# Designing a minibinder against a SpoU-type methyltransferase

A phenylalanine sits in a loop crowded with arginines, an aromatic ring amid positive charge. It marks our site on the target, a bacterial tRNA/rRNA methyltransferase SpoU type domain-containing protein.

Target sequence: MYHILMVVILDSIRSTYNVGSIFRTADAAGVEKIYLCGITPQPIDRFGRLRPQFTKVSLGAEKTVPWERVKSASALIDRLKKEKYHIIAVEQDRRAVAYTKFRAPKKTAVIFGNEVSGISNPILKKADKIIEIPMRGKKESLNVSVAAGIIMFSILYS

Starting binder, 84 residues: MKTKEEKLEEKFEKIDDKLFLELLAASKESNEKGATVEEARAALKKIYNDYASKTSYPLLLESLAYIFEVVLDKAIEEIKDRNQ

Predicted complex (target, then binder):
């Protein structure tokens, strides 16, 4: 039995609250690192100050979970593949398998996308696997921070 | 009480968000019309130039340029994917 090394890729998430919540959950789950891609807000503003909206929900997790700002999710994925990460995209897609049927490899990078538009098709095509959280009610999707919590704990505690 | 920088950051974030949404809409429209990379670049550049011309704040200019580059790169990826 070996531990899964998970990194998380946040591609174009716009809500500072969602990113902060994901940091708190990532700390609790044991995620190794978070990559903030594209327009995804950092914990700090352009003046170098901690964002109140972030810290209110993150409760300091930006100090315990390593993170890095990256301009291009596409380039980051290429780099992580060279580092032998298996790339997993979380999206409602006809190519997706239910997350409950997925077993993560030892080195796993998980992508979460924009709250409205999700993960772009070029990025989905770069993923080694697409997984979904099946919706059984009338809603078509979950808040991205909730989806992240489900997936992080499902993978890391499996 | 908010500091001067906190007030500026709130203002700048609203401008950043507005540019991002306008660029996304233009990118989607360009792709739906079958635009070339050059046509999409021109459309997005026009919107970016309008925003950049309205400010002299260096930290806002930096974020506007960053947003433009991020959206343009994704638009180019989508156009190339459409052509496969």
């Amino acid at each position: 039995m070996y531990h899964i090394l998970m990194v998380v890729i946040l591609d174009s998430i716009r809500s500072t609250y969602n990113v902060g919540s994901i940091f708190r959950t990532a700390d609790a789950a044991g995620v190794e690192k978070i990559y903030l891609c594209g327009i995804t807000p950092q914990p700090i503003d352009r003046f170098g100050r901690l964002r109140p909206q972030f810290t209110k929900v993150s409760l300091g997790a930006e100090k315990t979970v390593p993170w890095e700002r990256v301009k291009s999710a596409s380039a980051l994925i290429d780099r992580l593949k060279k580092e032998k990460y298996h790339i997993i995209a979380v999206e409602q897609d006809r190519r997706a398998v239910a997350y409950t049927k997925f077993r993560a490899p030892k080195k796993t990078a998980v992508i979460f996308g924009n709250e409205v538009s999700g993960i772009s098709n070029p990025i989905l095509k770069k993923a080694d696997k697409i997984i979904e959280i099946p919706m059984r009610g009338k809603k078509e999707s979950l808040n991205v921070s909730v989806a992240a919590g489900i997936i992080m704990f499902s993978i890391l505690y499996s | 009480m908010k500091t001067k920088e906190e007030k500026l950051e709130e203002k700048f974030e609203k401008i950043d968000d507005k540019l991002f949404l306008e660029l996304l809409a233009a990118s989607k429209e360009s792709n739906e019309k079958g635009a070339t990379v050059e046509e999409a670049r021109a459309a997005l550049k026009k919107i970016y130039n309008d925003y950049a011309s309205k400010t002299s704040y260096p930290l806002l200019l930096e974020s506007l340029a960053y947003i433009f580059e991020v959206v343009l790169d994704k638009a180019i990826e989508e156009i190339k994917d459409r052509n496969q």

That ring is the target's Phe47, with Arg46, Arg49 and Arg51 close by. The binder lays helix 1 against this loop, while helix 3 runs from it past the target's Gly38 and Lys71 to Pro122. Every structure and outcome here is computed, and none is measured. Each candidate carries mutations in the binder and is compared with the reference, the best design so far.

## The arginine loop and the Pro122 helix

The binder's Glu9 packs on the target's Asp45, Arg46 and Phe47 and forms salt bridges with Arg46 and Arg51. If we order E9D, should we expect better or worse binding? Worse; predicted binding drops. Aspartate keeps the salt bridges and stays near the like-charged Asp45, but stops packing on Arg46. The extra carbon of glutamate probably supplies useful reach.

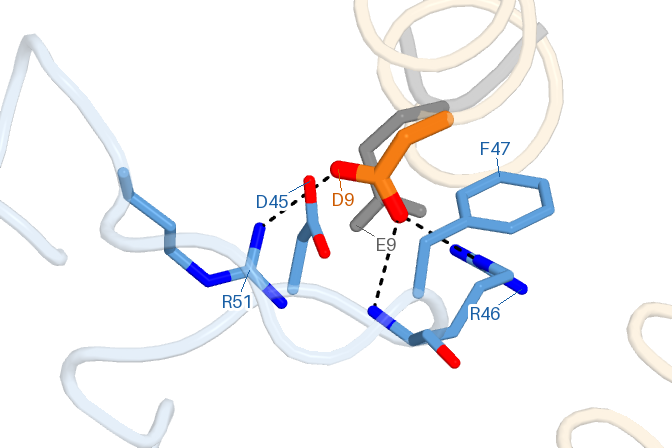
E9D beside the target's Asp45, Arg46, Phe47 and Arg51, with the old side chain gray, the new one orange and target residues blue. Each close-up shows one of several predicted models, with close polar atoms joined by dashes; a bond that most other predictions lack is treated as absent in the text.

Neither Glu29 nor Lys80 of the binder has a steady target contact. Does E29K/K80E bind more tightly? No; predicted binding is far weaker, and the binder has no reliable placement. The contacts do not explain this, though reversing charges might disturb the binder itself.

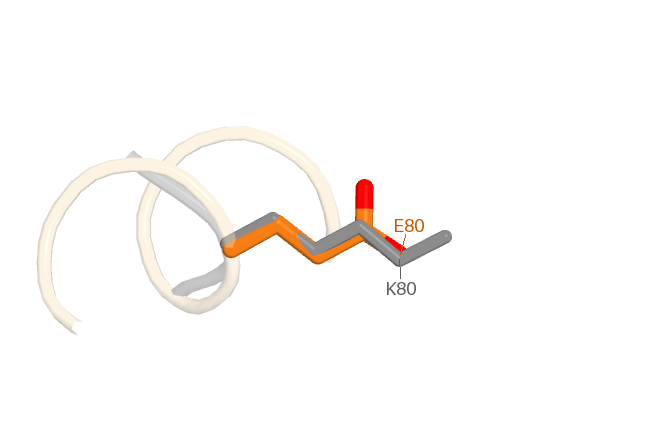
K80E, laid onto the earlier design's pose, with no target residue near enough to draw.

The binder's Glu77 rests on the target's Pro122. How would you describe the impact of E77S? Negative, most likely. Serine still touches Pro122, while the binder's distant Glu6 stops packing on the target's Arg49. A small side chain may cover the proline less well and support the helix poorly.

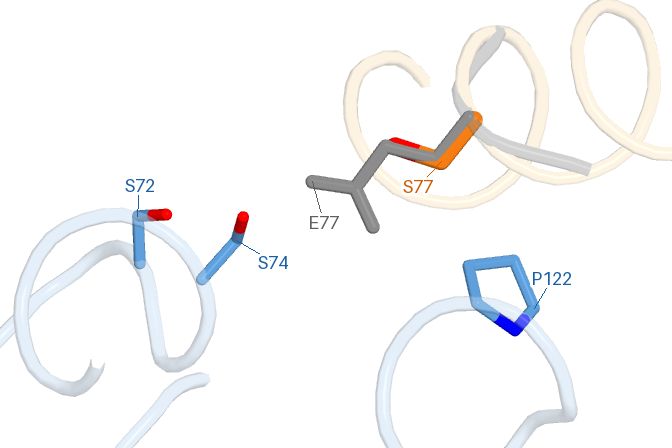
E77S near the target's Ser72, Ser74 and Pro122.

The binder's Glu69 forms a salt bridge with the target's Lys71. Its Asp81 hydrogen-bonds to Asn121, packs on Pro122 and Lys125, and pairs with that lysine's charge. Would E69D/D81F bind better or worse? Better; predicted binding improves, and this candidate becomes the reference. Asp69 keeps the salt bridge and adds packing on Lys71, while Phe81 trades polar bonds for packing across Asn121, Pro122 and Lys125. A ring plausibly suits the proline and the lysine's carbon chain, but either mutation could be responsible.

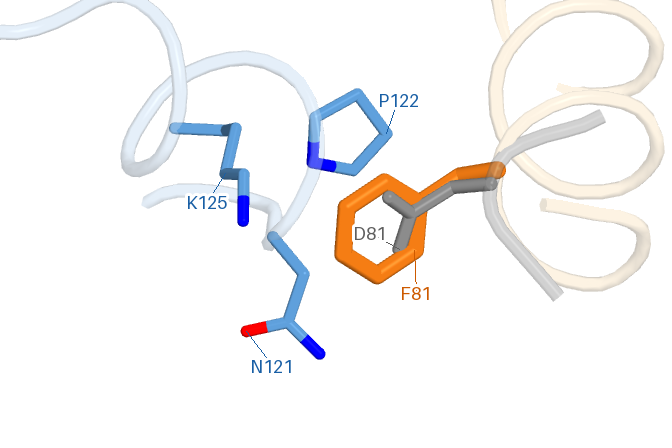
D81F against the target's Asn121, Pro122 and Lys125.

## Around Arg46 and Phe47

The binder's Phe12 packs on the target's Arg46, and its Asp73 only grazes Lys71. With both mutations carried forward, does adding F12P/D73I tighten binding? No; the prediction is far weaker. Pro12 still meets Arg46 and Ile73 reaches the target's Ser72, but the binder's Glu5 and Leu8 leave Phe47. Proline lacks the backbone hydrogen a helix needs, so distortion of helix 1 is a reasonable suspicion.

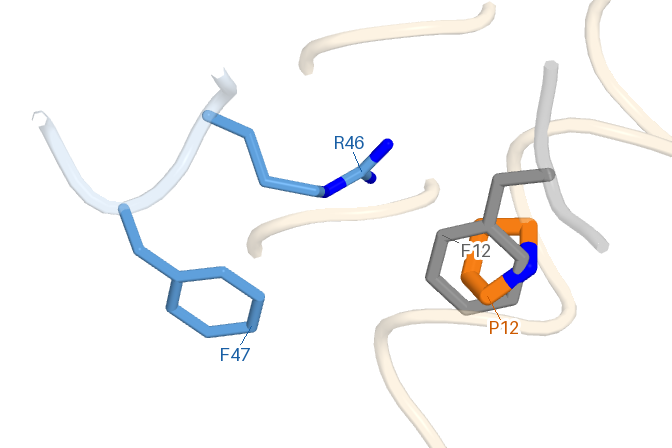
F12P beside the target's Arg46 and Phe47.

Return to the binder's Glu9, paired with the target's Arg46 and Arg51, and add Leu60, which brushes Arg46. What impact would you expect from E9S/L60R? Strongly negative, most likely. Ser9 hydrogen-bonds to the target's Gln53 instead, and Arg60 finds no steady partner. The binder's Glu5 and Leu8 lose Phe47, and Phe12 loses Arg46. Removing an acid and adding a base near so many arginines could each contribute.

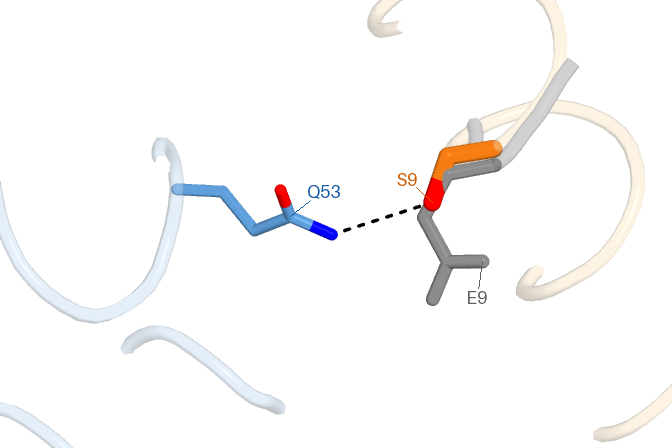
E9S with the target's Gln53, the old binder laid onto the new pose.

The binder's Leu8 and Leu59 both touch the target's Phe47, and Leu59 also meets Arg46. Is L8Q/L59F a better or worse one to order? Much worse; predicted binding falls sharply. Phe59 keeps both partners, but Gln8 has no lasting contact, and the binder's Glu5 leaves Phe47 as Phe12 arrives. A polar residue may cover the ring poorly, or the larger Phe59 may crowd it.

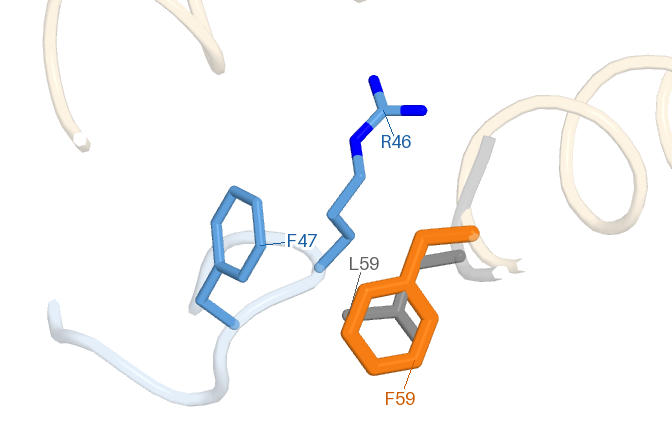
L59F next to the target's Arg46 and Phe47.

In the reference, the binder's Glu5 packs on the target's Phe47 and forms a salt bridge with Arg49. Does E5I bind more tightly? No, predicted binding is essentially unchanged, so Glu5 stays. Isoleucine packs on both residues; the binder's Phe12 gains Phe47 while Glu9 loses its packing on Arg46. Nonpolar contact seems to make up for the missing charge pair.

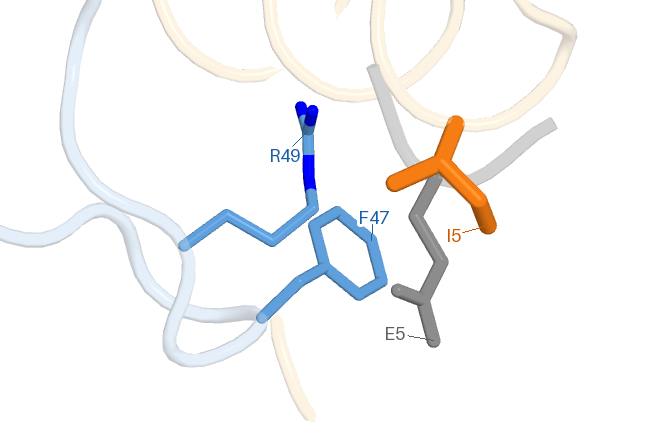
E5I beside the target's Phe47 and Arg49.

## Arg14, Lys125 and Lys71

The binder's Leu21 just skims the target's Arg14. What effect does L21E have? Negligible, most likely, and we keep leucine. Glutamate does form a salt bridge with Arg14, but at the rim, where water competes for both charges, such a pair may be worth little.

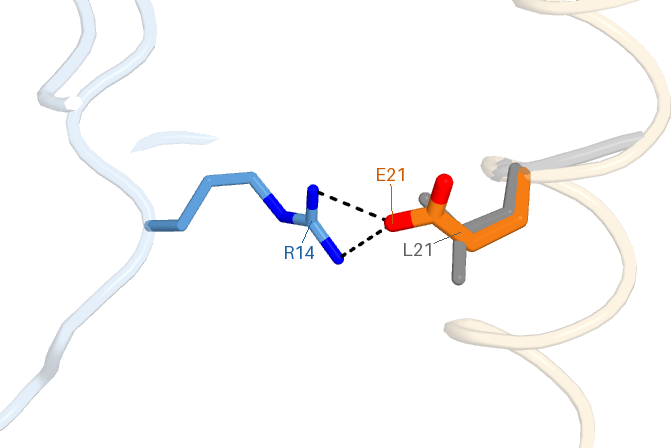
L21E near the target's Arg14.

The binder's Leu8 lies on the target's Phe47, and its Phe81 on Asn121, Pro122 and Lys125. Should L8Y/F81D bind better or worse? Worse; predicted binding drops a long way. Tyr8 still packs on Phe47, and Asp81 recovers its original polar bonds. The binder's Leu21 and Glu77 even gain contacts with the target's Arg14 and Ser74, respectively. The result fits a preference for a ring at 81, but tyrosine may also be awkward at 8.

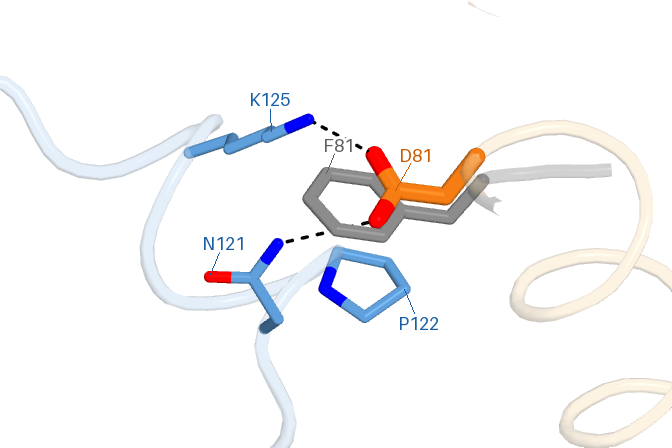
F81D against the target's Asn121, Pro122 and Lys125.

The binder's Asp69 packs on the target's Lys71 and pairs with its charge. Is binding any tighter with D69N? No, it is predicted to be about the same, and aspartate stays. Asparagine hardly reaches Lys71, but the binder's Asp73 takes over the salt bridge and its Val70 packs on the lysine. Neighbors can apparently compensate here.

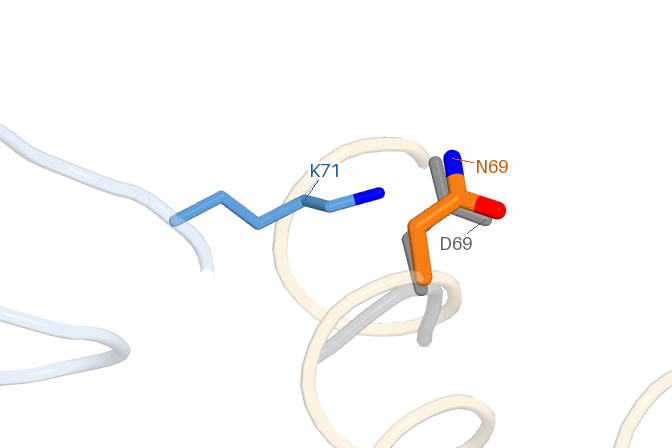
D69N beside the target's Lys71.

## Gly38, the neighboring strand and the loop

The binder's Thr3 hydrogen-bonds to the target's Arg49. Its Tyr66 bonds to the backbone of Gly38 and packs on Gly38, Arg69 and Lys71. How would you describe the impact of T3W/Y66E? Very negative, most likely. Trp3 makes no steady contact, and Glu66 has only a salt bridge with the target's Arg69. The binder's Asp69 also stops packing on Lys71. A charge probably cannot replace the ring and its backbone bond, though Trp3 may share the cost.

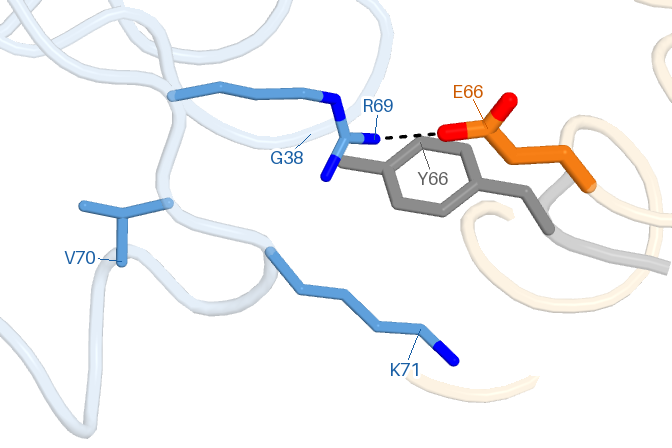
Y66E among the target's Gly38, Arg69, Val70 and Lys71.

The binder's Glu13 pairs with the target's Arg51, and its Ser63 hydrogen-bonds to Arg46. Would ordering E13D/S63N get us better or worse binding? Worse, by prediction. Asp13 pairs with both arginines, but Asn63 loses the hydrogen bond and merely grazes the target's Arg46 and Arg69. The binder's Asp69 also yields Lys71 to Asp73. Perhaps serine's small hydroxyl fits more precisely, although the two mutations cannot be separated.

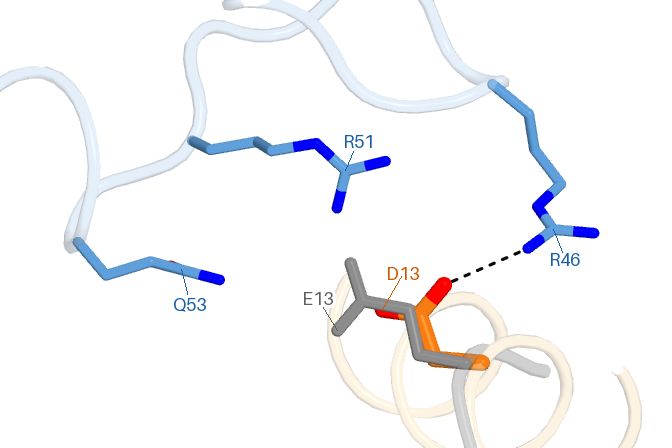
E13D near the target's Arg46, Arg51 and Gln53.

Take the binder's Leu60, at the fringe of the target's Arg46, and Tyr66, seated on Gly38, Arg69 and Lys71. Does L60K/Y66N bind more tightly? No; predicted binding is much weaker, with no dependable pose from which to read contacts. This candidate shares two features with earlier steep declines, a positive charge at 60 and no ring at 66, and either might matter.

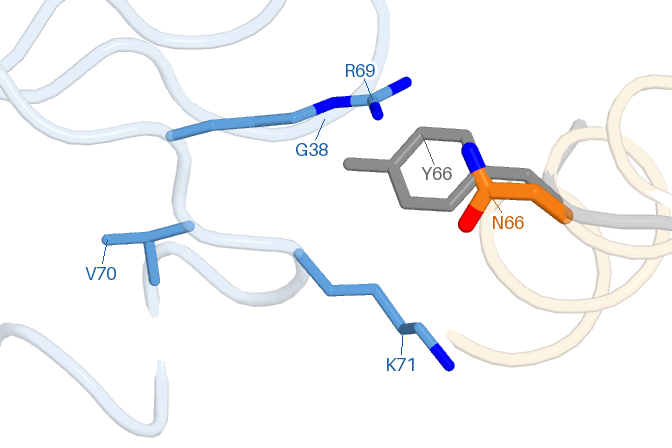
Y66N, laid onto the earlier design's pose, with the target's Gly38, Arg69, Val70 and Lys71.

What about T3D alone, at the binder threonine that hydrogen-bonds to the target's Arg49? Its impact is most likely negligible, and threonine stays. Aspartate replaces the hydrogen bond with a salt bridge. In this terminal loop, one polar link seems as useful as the other.

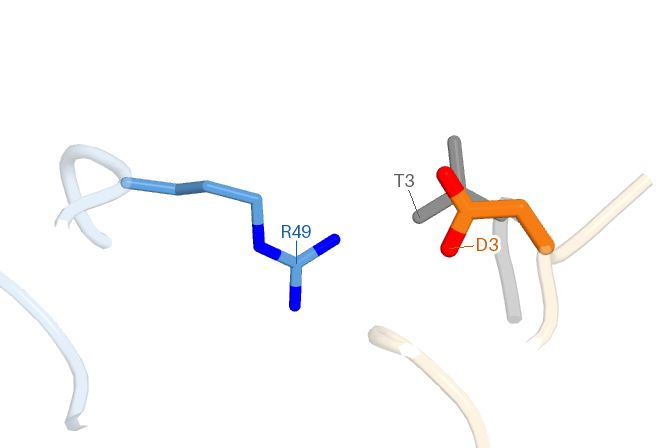
T3D beside the target's Arg49.

The binder's Val70 packs on the target's Gly38, and its Glu78 on Pro122. Should V70I/E78Q bind better or worse? Worse; predicted binding declines. Ile70 adds contact with the target's Ile39 and Gln78 keeps Pro122, but the binder's Tyr66 stops packing on Gly38. Isoleucine may nudge the ring aside, or the lost negative charge may matter near this basic surface.

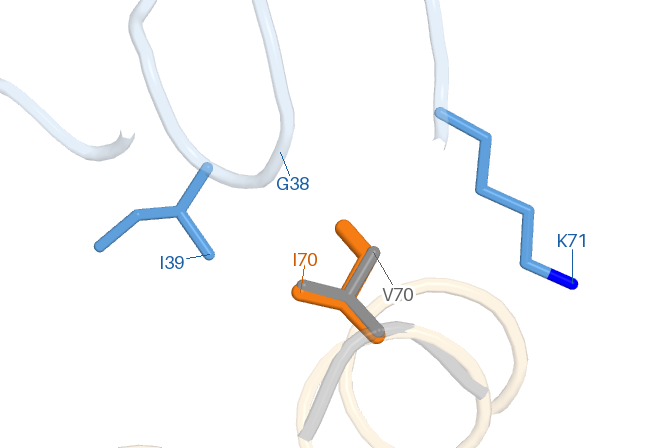
V70I near the target's Gly38, Ile39 and Lys71.

Consider the binder's Tyr66 again, hydrogen-bonded to the target's Gly38 and packed on Gly38, Arg69 and Lys71. Does Y66W bind more tightly? Yes, it is predicted to, and it becomes the reference. Tryptophan keeps the backbone hydrogen bond, while its packing shifts off Gly38 to span the target's Arg69, Val70 and Lys71. The broader ring probably covers this strand better while still offering a hydrogen-bond donor, a combination that glutamate and asparagine lack.

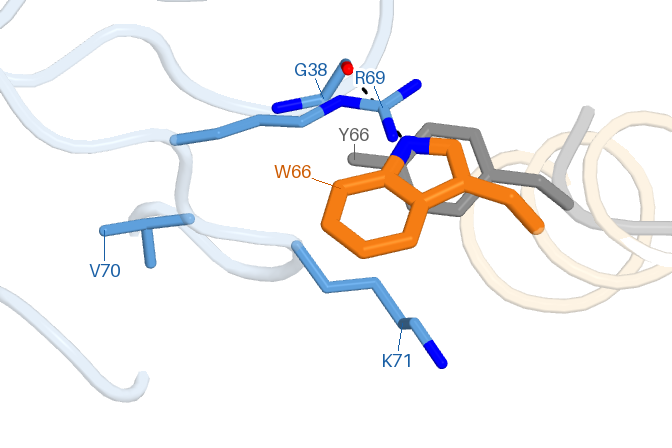
Y66W among the target's Gly38, Arg69, Val70 and Lys71.

In this reference, the binder's Leu21 has no regular target contact, while Leu59 packs on the target's Arg46 and Phe47. What is the impact of L21G/L59A? Negligible, most likely, so neither mutation is kept. Gly21 stays out of contact, and Ala59 retains Arg46 but loses Phe47. The binder's Phe12 now touches that ring, perhaps making up the difference.

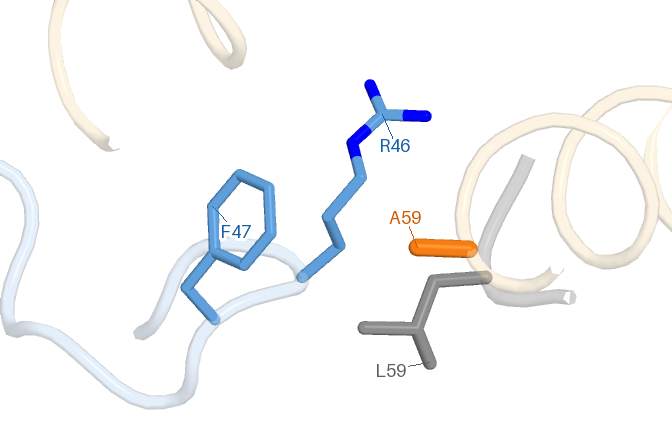
L59A next to the target's Arg46 and Phe47.

## The whole interface

The best design overall carries Y66W/E69D/D81F. It is predicted to bind far better than the starting binder, and its interface is modelled with confidence.

Final sequence: MKTKEEKLEEKFEKIDDKLFLELLAASKESNEKGATVEEARAALKKIYNDYASKTSYPLLLESLAWIFDVVLDKAIEEIKFRNQ

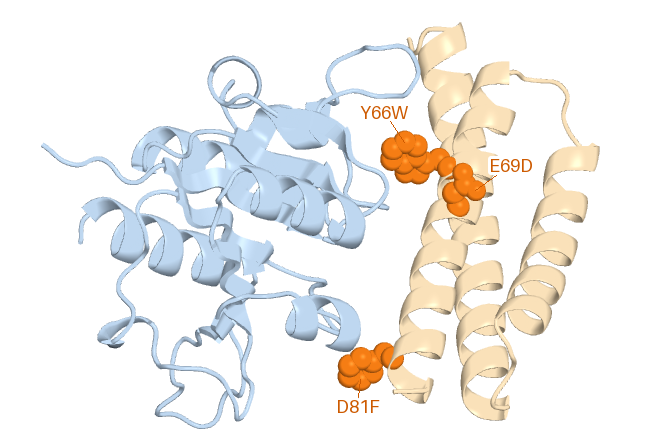
The final complex, with the target pale blue, the binder pale orange and side chains that differ from the start as orange spheres.

So what does this target want? The clearest preference in the predictions is a large aromatic with a hydrogen-bond donor at binder position 66, spanning the target's Arg69 to Lys71 and bonding to the Gly38 backbone. They also favor phenylalanine at 81 over the target's Pro122, though it was never varied alone, and glutamate over serine at 77.

At the target's arginine loop, the predictions favor full-length glutamate at binder position 9. The best design supports it with acids at 13 and 16, Ser63 and Phe12 against the target's Arg46, and Leu8 on Phe47. Binder positions 3, 5, 21 and 69 tolerate some change, as does shrinking 59, and a new salt bridge at the rim brings no predicted gain.

The predictions argue against shortening the binder's Glu9 or Glu77. On the less certain evidence of paired mutations, they also disfavor proline within helix 1, positive charge at 60, replacing Leu8, and giving up the ring at 66.